# Questions about a nanobody interface with a BppU N-terminal domain-containing protein

The target, a BppU N-terminal domain-containing protein from a Gammaproteobacteria bacterium: MASCAEEIHVGDIGTVFRIALTDCDVAVDLTGATTLEIIFLKPDATSVTKTATLFGVATDGVIQYSTIADDLDTAGIWKMQAKITLPTGTWSSDVEKFRVYTNLV

The starting binder, a nanobody: QVQLQESGGGLVQAGGSLRLSCAASRSLSSFLSMNWYRQPPGMQRELVATILSSGAINYADSVKGRFTISRDRARNTVYLQMNSLKPEDTGVYYCNAIPKIAVPPGGGEYWGQGTQVTVSS

Backbone model:
Amino acid sequence: MASCAEEIHVGDIGTVFRIALTDCDVAVDLTGATTLEIIFLKPDATSVTKTATLFGVATDGVIQYSTIADDLDTAGIWKMQAKITLPTGTWSSDVEKFRVYTNLV
Amino acid sequence: QVQLQESGGGLVQAGGSLRLSCAASRSLSSFLSMNWYRQPPGMQRELVATILSSGAINYADSVKGRFTISRDRARNTVYLQMNSLKPEDTGVYYCNAIPKIAVPPGGGEYWGQGTQVTVSS
Repeated sequence: MASCAEEIHVGDIGTVFRIALTDCDVAVDLTGATTLEIIFLKPDATSVTKTATLFGVATDGVIQYSTIADDLDTAGIWKMQAKITLPTGTWSSDVEKFRVYTNLV
Repeated sequence: QVQLQESGGGLVQAGGSLRLSCAASRSLSSFLSMNWYRQPPGMQRELVATILSSGAINYADSVKGRFTISRDRARNTVYLQMNSLKPEDTGVYYCNAIPKIAVPPGGGEYWGQGTQVTVSS
């Protein structure tokens, strides 16, 4: 059953975050990348860096991270940004925002 | 819940053109990609065209040069312009969207109901 509630709540597990990387509107080819990371900035201004995996083929320039226990631990506005290390250098995506909601208990 | 509504299918003579539309119930900025698939009669569904949130576009080899995917962010709509149609382009065309953020238990992708395209010789 598809849920109408697409809201993220504190403590959720298995939420998938996907980021597309581009250079002048062209997908960055991730073939041969040595690191694939997503940086999450929490509402309290602390940051955590997660190892990401490819989504689809490397030439599409998309990485993803699926949350585990204790990842989504703070309600409020979060930011995320991809950071990729290639043999040719380091690339960062634009920053994306998302909201995490509190639970009643 | 995202709803995708295709329109624009129909019967057309070979060499003709059609434009398919896919209206999304949510901002296109929430999607990683919007895709067109088709299912020819008696065959498996196949990817036809992709537009990523980045603007990057990919086409199946069988449609390159004839089909153009585009989007209108203000109308939350993705289009497939199909020119120089051939009988082998006949099939049901589906709109598909992959979200940037997939929240369980929801699916990792959304599908429209499909629109029939029939190309007569």

The site centres on the target's strand from Gly14 to Ala20, with Phe55, Val62 and the Glu6 loop nearby. The binder's CDR3 runs along that strand, CDR1 touches the surface around Phe55, and CDR2 reaches Thr22. Residues are numbered sequentially, without an antibody numbering scheme.

Every structure and binding effect here is computed, and none is measured. Each trial edits the parent, meaning the best design so far.

## CDR3 and CDR1 around the central strand

What happens with V103Q in CDR3? The edit is predicted to be tolerated, and the parent stays. Val103 rests against the target's Glu6. Glutamine instead touches Ile8 and Thr15 and forms hydrogen bonds with Asp12, Thr15 and the Glu7 backbone. These may only repay the cost of taking a polar group out of water.

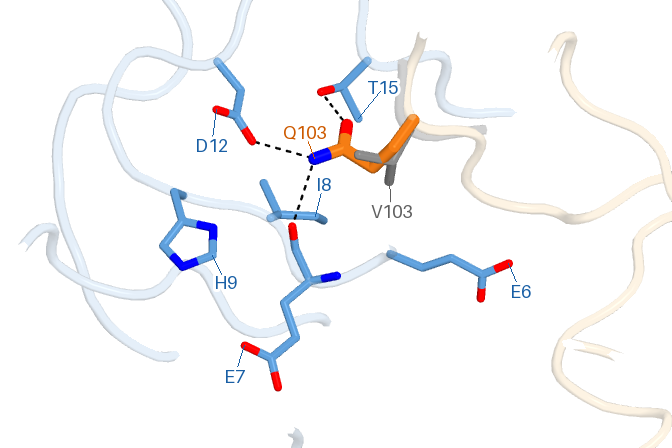
V103Q near the target's Glu6, Glu7, Ile8, Asp12 and Thr15, with the old side chain gray, the new one orange and target residues blue. In every panel, a dashed line is a polar contact in that particular model; some don't hold up in repeat predictions, and the text doesn't count them.

How does L32F in CDR1 fare? It is predicted to be severely damaging and is dropped. Leu32 nestles among the target's Arg18, Ala20, Phe55 and Val62. With phenylalanine the binder cannot be placed reliably, so its contacts are unknown. A rigid ring may be too bulky here.

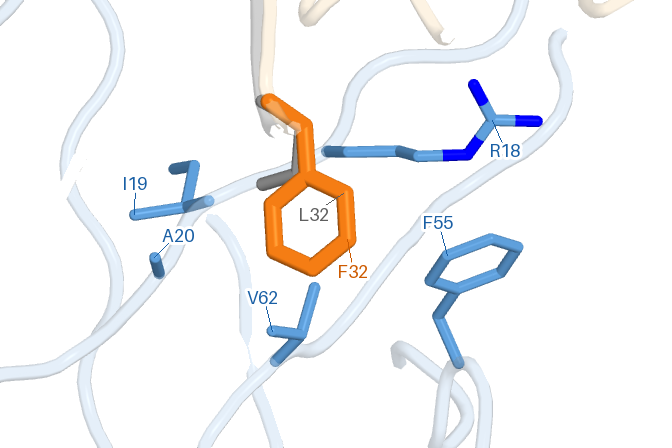
L32F with the target's Arg18, Ile19, Ala20, Phe55 and Val62.

Does R26K in CDR1 make a difference? Predicted binding is essentially unchanged, so arginine remains. Both residues form a salt bridge with the target's Glu6, suggesting that either positive group serves.

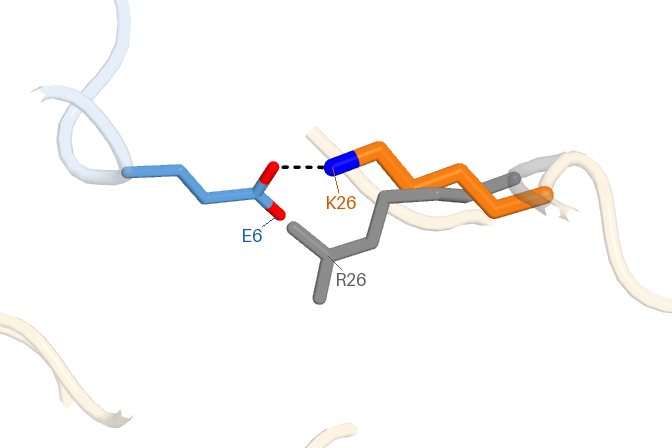
R26K beside the target's Glu6.

What does A102S do in CDR3? It is predicted to boost binding and becomes the parent. Like alanine, serine pairs its backbone with that of the target's Val16, but it also forms a hydrogen bond with Arg18. The small hydroxyl seems to add an anchor without disturbing the pairing.

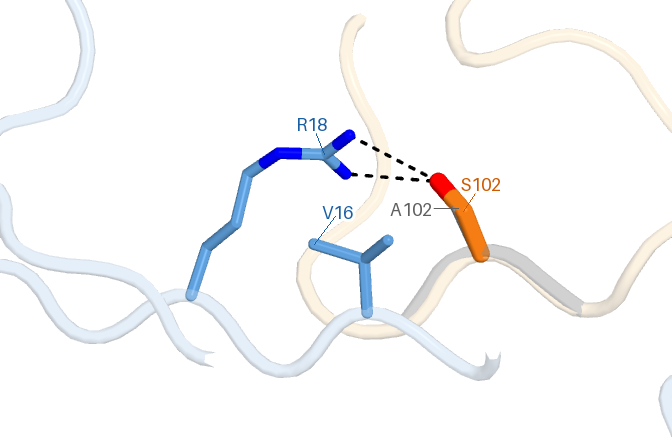
A102S with the target's Val16 and Arg18.

And P104L, further along CDR3? This design is inferior by the score and is set aside. Pro104 lies against the target's Gly14, which leucine only grazes. The binder's Leu52 gains contact with the target's Asp60, but Ser102 loses its bond to Arg18. Proline's rigidity may help hold the loop in shape.

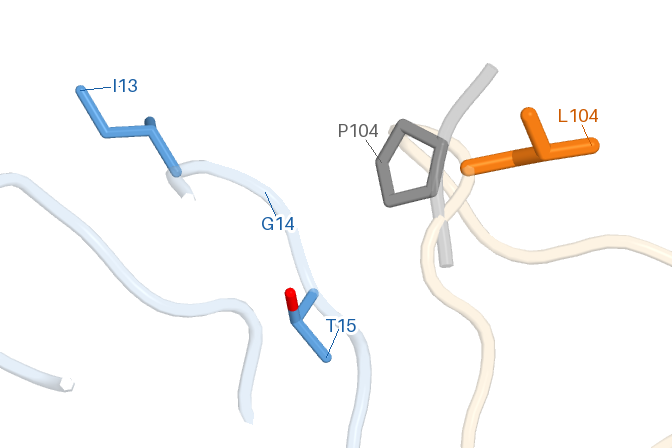
P104L near the target's Ile13, Gly14 and Thr15.

## CDR2 and the flanks of CDR3

What comes of G55K in CDR2? It is predicted to be tolerated, with no gain, so glycine stays. Gly55 has no lasting contact with the target, whereas lysine leans on Asp25. Despite their opposite charges, no salt bridge appears, which may explain the lack of benefit.

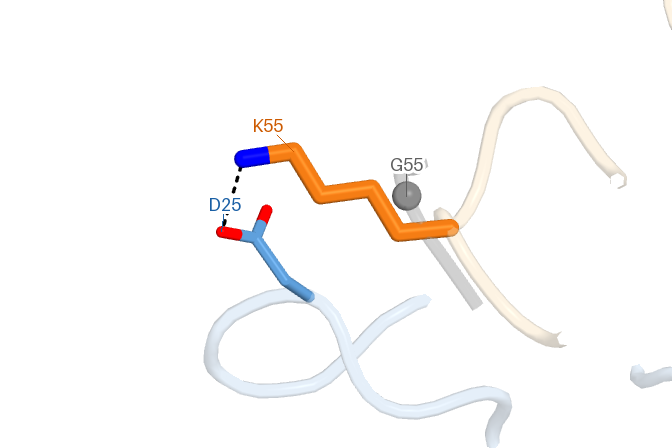
G55K beside the target's Asp25.

How does Y110R in CDR3 turn out? The edit is predicted to diminish binding and is not kept. Tyrosine's hydrogen bond to the target's Glu6 becomes a salt bridge, so the contacts alone do not explain the decline. Since the binder's Arg26 already pairs with Glu6, another positive charge may add little.

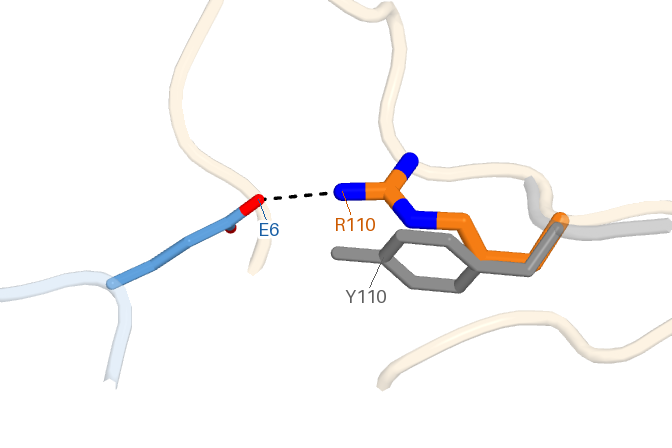
Y110R beside the target's Glu6.

What about S54L in CDR2? Leucine is inferior by the score, and serine is retained. Ser54 sits against the target's Thr22, while the larger leucine only brushes Thr22 and Asp25. This polar edge seems to offer little shelter to a hydrophobic side chain.

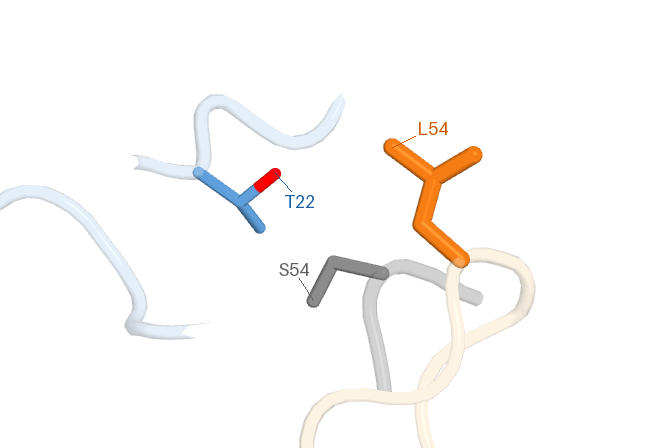
S54L next to the target's Thr22.

Where does I98F in CDR3 lead? It is predicted to be damaging, so the parent stands. Isoleucine and phenylalanine both contact the target's Arg18 and Phe55. The partners therefore give no explanation, though a flat ring may fit them less well than a branched chain.

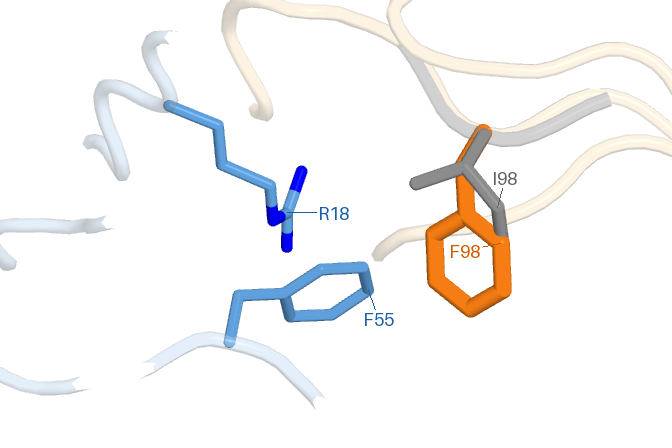
I98F with the target's Arg18 and Phe55.

## The surface around the target's Phe55 and Asp60

What is the effect of L32I in CDR1? The edit is predicted to be advantageous and joins A102S in the parent. Isoleucine keeps leucine's contacts with the target's Arg18, Ala20, Phe55 and Val62 and adds Ile19. CDR2 also adjusts: Leu52 meets the target's Asp60, and Ser54 trades Thr22 for Ala27. Branching nearer the backbone appears to fit this patch better at the same volume.

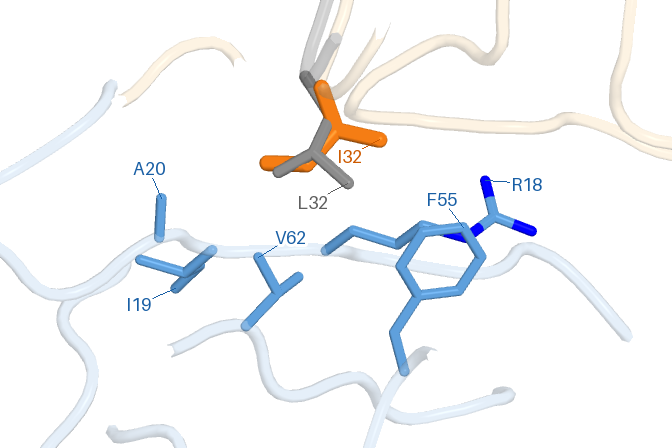
L32I among the target's Arg18, Ile19, Ala20, Phe55 and Val62.

Does L52H in CDR2 change anything? Predicted binding stays about level, and leucine remains. Histidine keeps the contact with the target's Asp60, adds a hydrogen bond to it and touches Phe55. The binder's Ala56 also meets Asp60. As with Gln103, extra contacts need not bring a net gain.

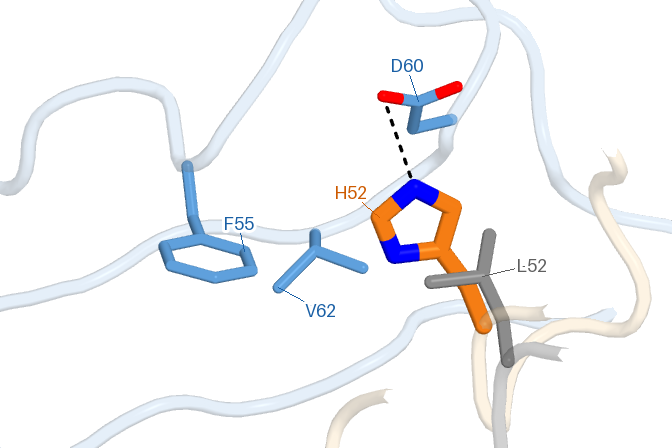
L52H near the target's Phe55, Asp60 and Val62.

How does A56R in CDR2 compare? It is superior by the score and is carried forward. Alanine hardly reaches the target's Ala27. Arginine lies against Ala27, Thr59 and Asp60, forms hydrogen bonds with the side chain and backbone of Thr59, and makes a salt bridge with Asp60. The binder's Ser54 loses its hold on Ala27, but arginine's reach and charge seem well matched to this acidic spot.

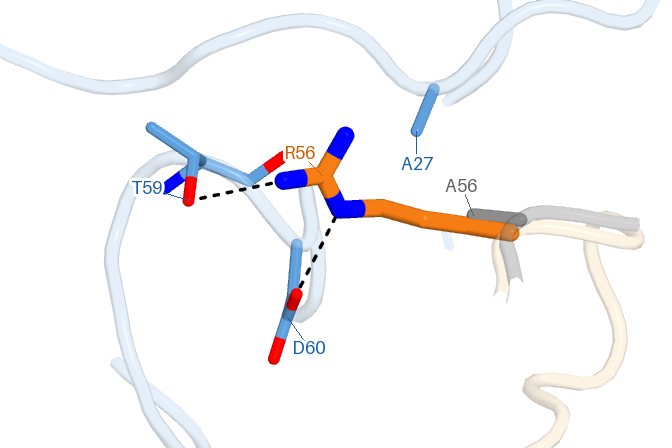
A56R with the target's Ala27, Thr59 and Asp60.

## Positions facing the target's Arg18 and Thr22

What follows from I98K in CDR3? Binding is predicted to diminish, so isoleucine stays. Lysine still touches the target's Phe55 but no longer Arg18. The binder's Ser102 also loses its bond to Arg18, and Tyr110 its packing against Glu6. Repulsion from Arg18 is plausible, and together with I98F this suggests a preference for a compact, uncharged side chain.

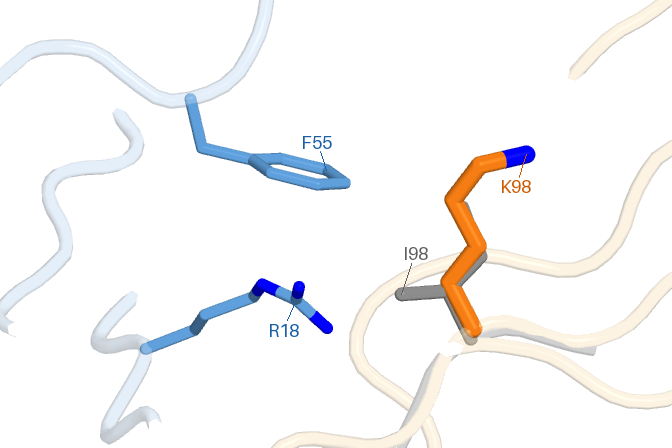
I98K with the target's Arg18 and Phe55.

What does S54V bring to CDR2? It is predicted to be damaging and is discarded. In this parent, Ser54 only skims the target's Thr22, Asp25 and Ala27. Valine settles against Thr22 and Ala27, but the binder's Arg56 loses contact with Ala27, and Tyr110 no longer rests on Glu6. Like leucine, valine may be too bulky or hydrophobic for this edge.

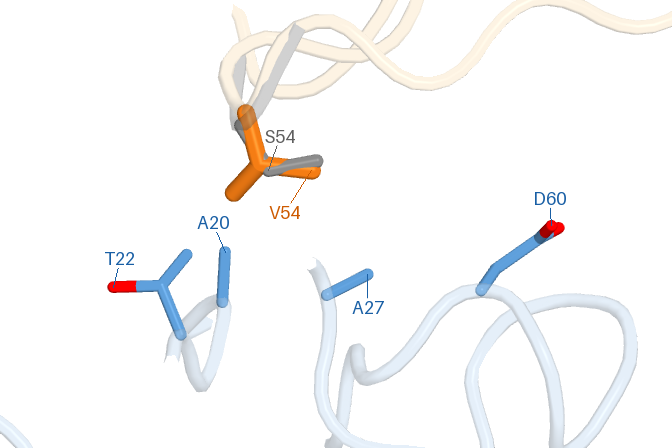
S54V near the target's Ala20, Thr22, Ala27 and Asp60.

How does I32D in CDR1 perform? It is far inferior by the score and is not adopted. Aspartate keeps the target's Arg18 and Phe55 but gives up Ile19, Ala20 and Val62. The binder's Arg56 also loses Ala27 and its bond to the Thr59 backbone. Placing a charge on this largely hydrophobic patch is probably costly, even beside Arg18.

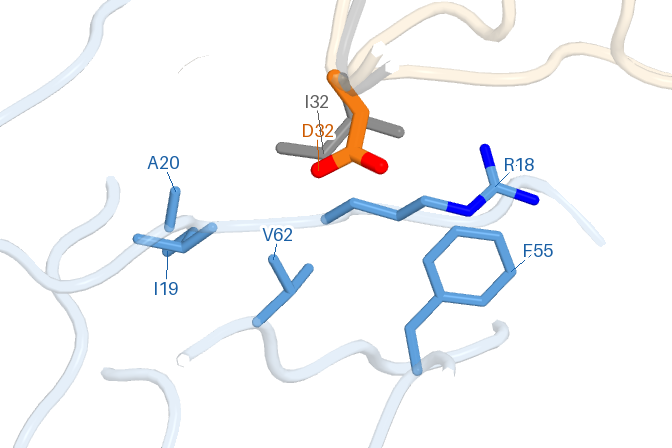
I32D with the target's Arg18, Ile19, Ala20, Phe55 and Val62.

What happens with K100W in CDR3? The edit is predicted to diminish binding, and lysine is kept. Tryptophan preserves the backbone hydrogen bond with the target's Arg18 and adds contact with Ile19 and Ala20. However, the binder's Ile32 loses Arg18 and Ala20, and Ile101 loses Ile8. The large ring seems to gain its contacts at its neighbours' expense.

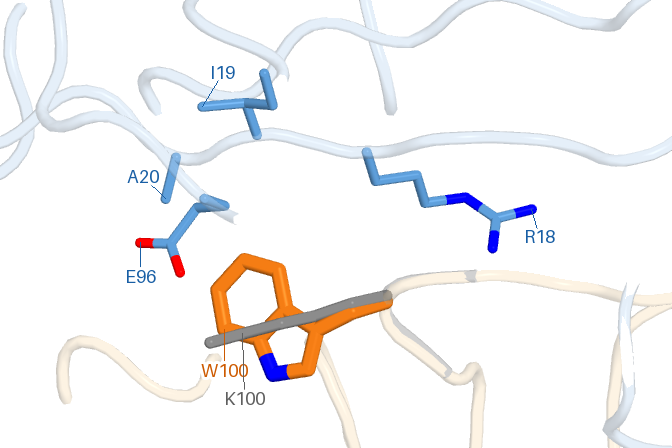
K100W near the target's Arg18, Ile19, Ala20 and Glu96.

## The whole interface

The best design carries L32I+A56R+A102S. It is far superior to the start by the score, and its interface is predicted with confidence.

Its sequence: QVQLQESGGGLVQAGGSLRLSCAASRSLSSFISMNWYRQPPGMQRELVATILSSGRINYADSVKGRFTISRDRARNTVYLQMNSLKPEDTGVYYCNAIPKISVPPGGGEYWGQGTQVTVSS

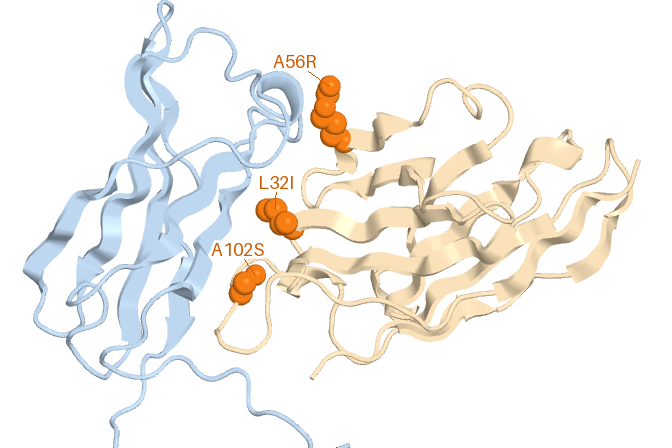
The final complex, with the target pale blue, the binder pale orange and the side chains changed by L32I+A56R+A102S as orange spheres.

What does this target want from a binder? The predictions favor a CDR3 that follows the central strand, with the backbones of Pro99, Lys100 and Ser102 bonded to the target's Arg18 or Val16. A small hydroxyl suits position 102, and proline suits 104. Ile101, never varied, contacts the target's Ile8, Phe17, Met80 and Phe98.

Around the target's Phe55, the predictions favor branched aliphatic side chains, with isoleucine the best tried at binder positions 32 and 98. At the acidic edges, they favor Arg56 facing the target's Thr59 and Asp60, and Tyr110 with either arginine or lysine at 26 facing Glu6. Binder positions 52, 55 and 103 accept the edits tried without benefit.

The predictions argue against rings or charges like those tried at 32 and 98, above all at 32. They also disfavor tryptophan at 100, arginine at 110, leucine at 104 and larger hydrophobic replacements for Ser54.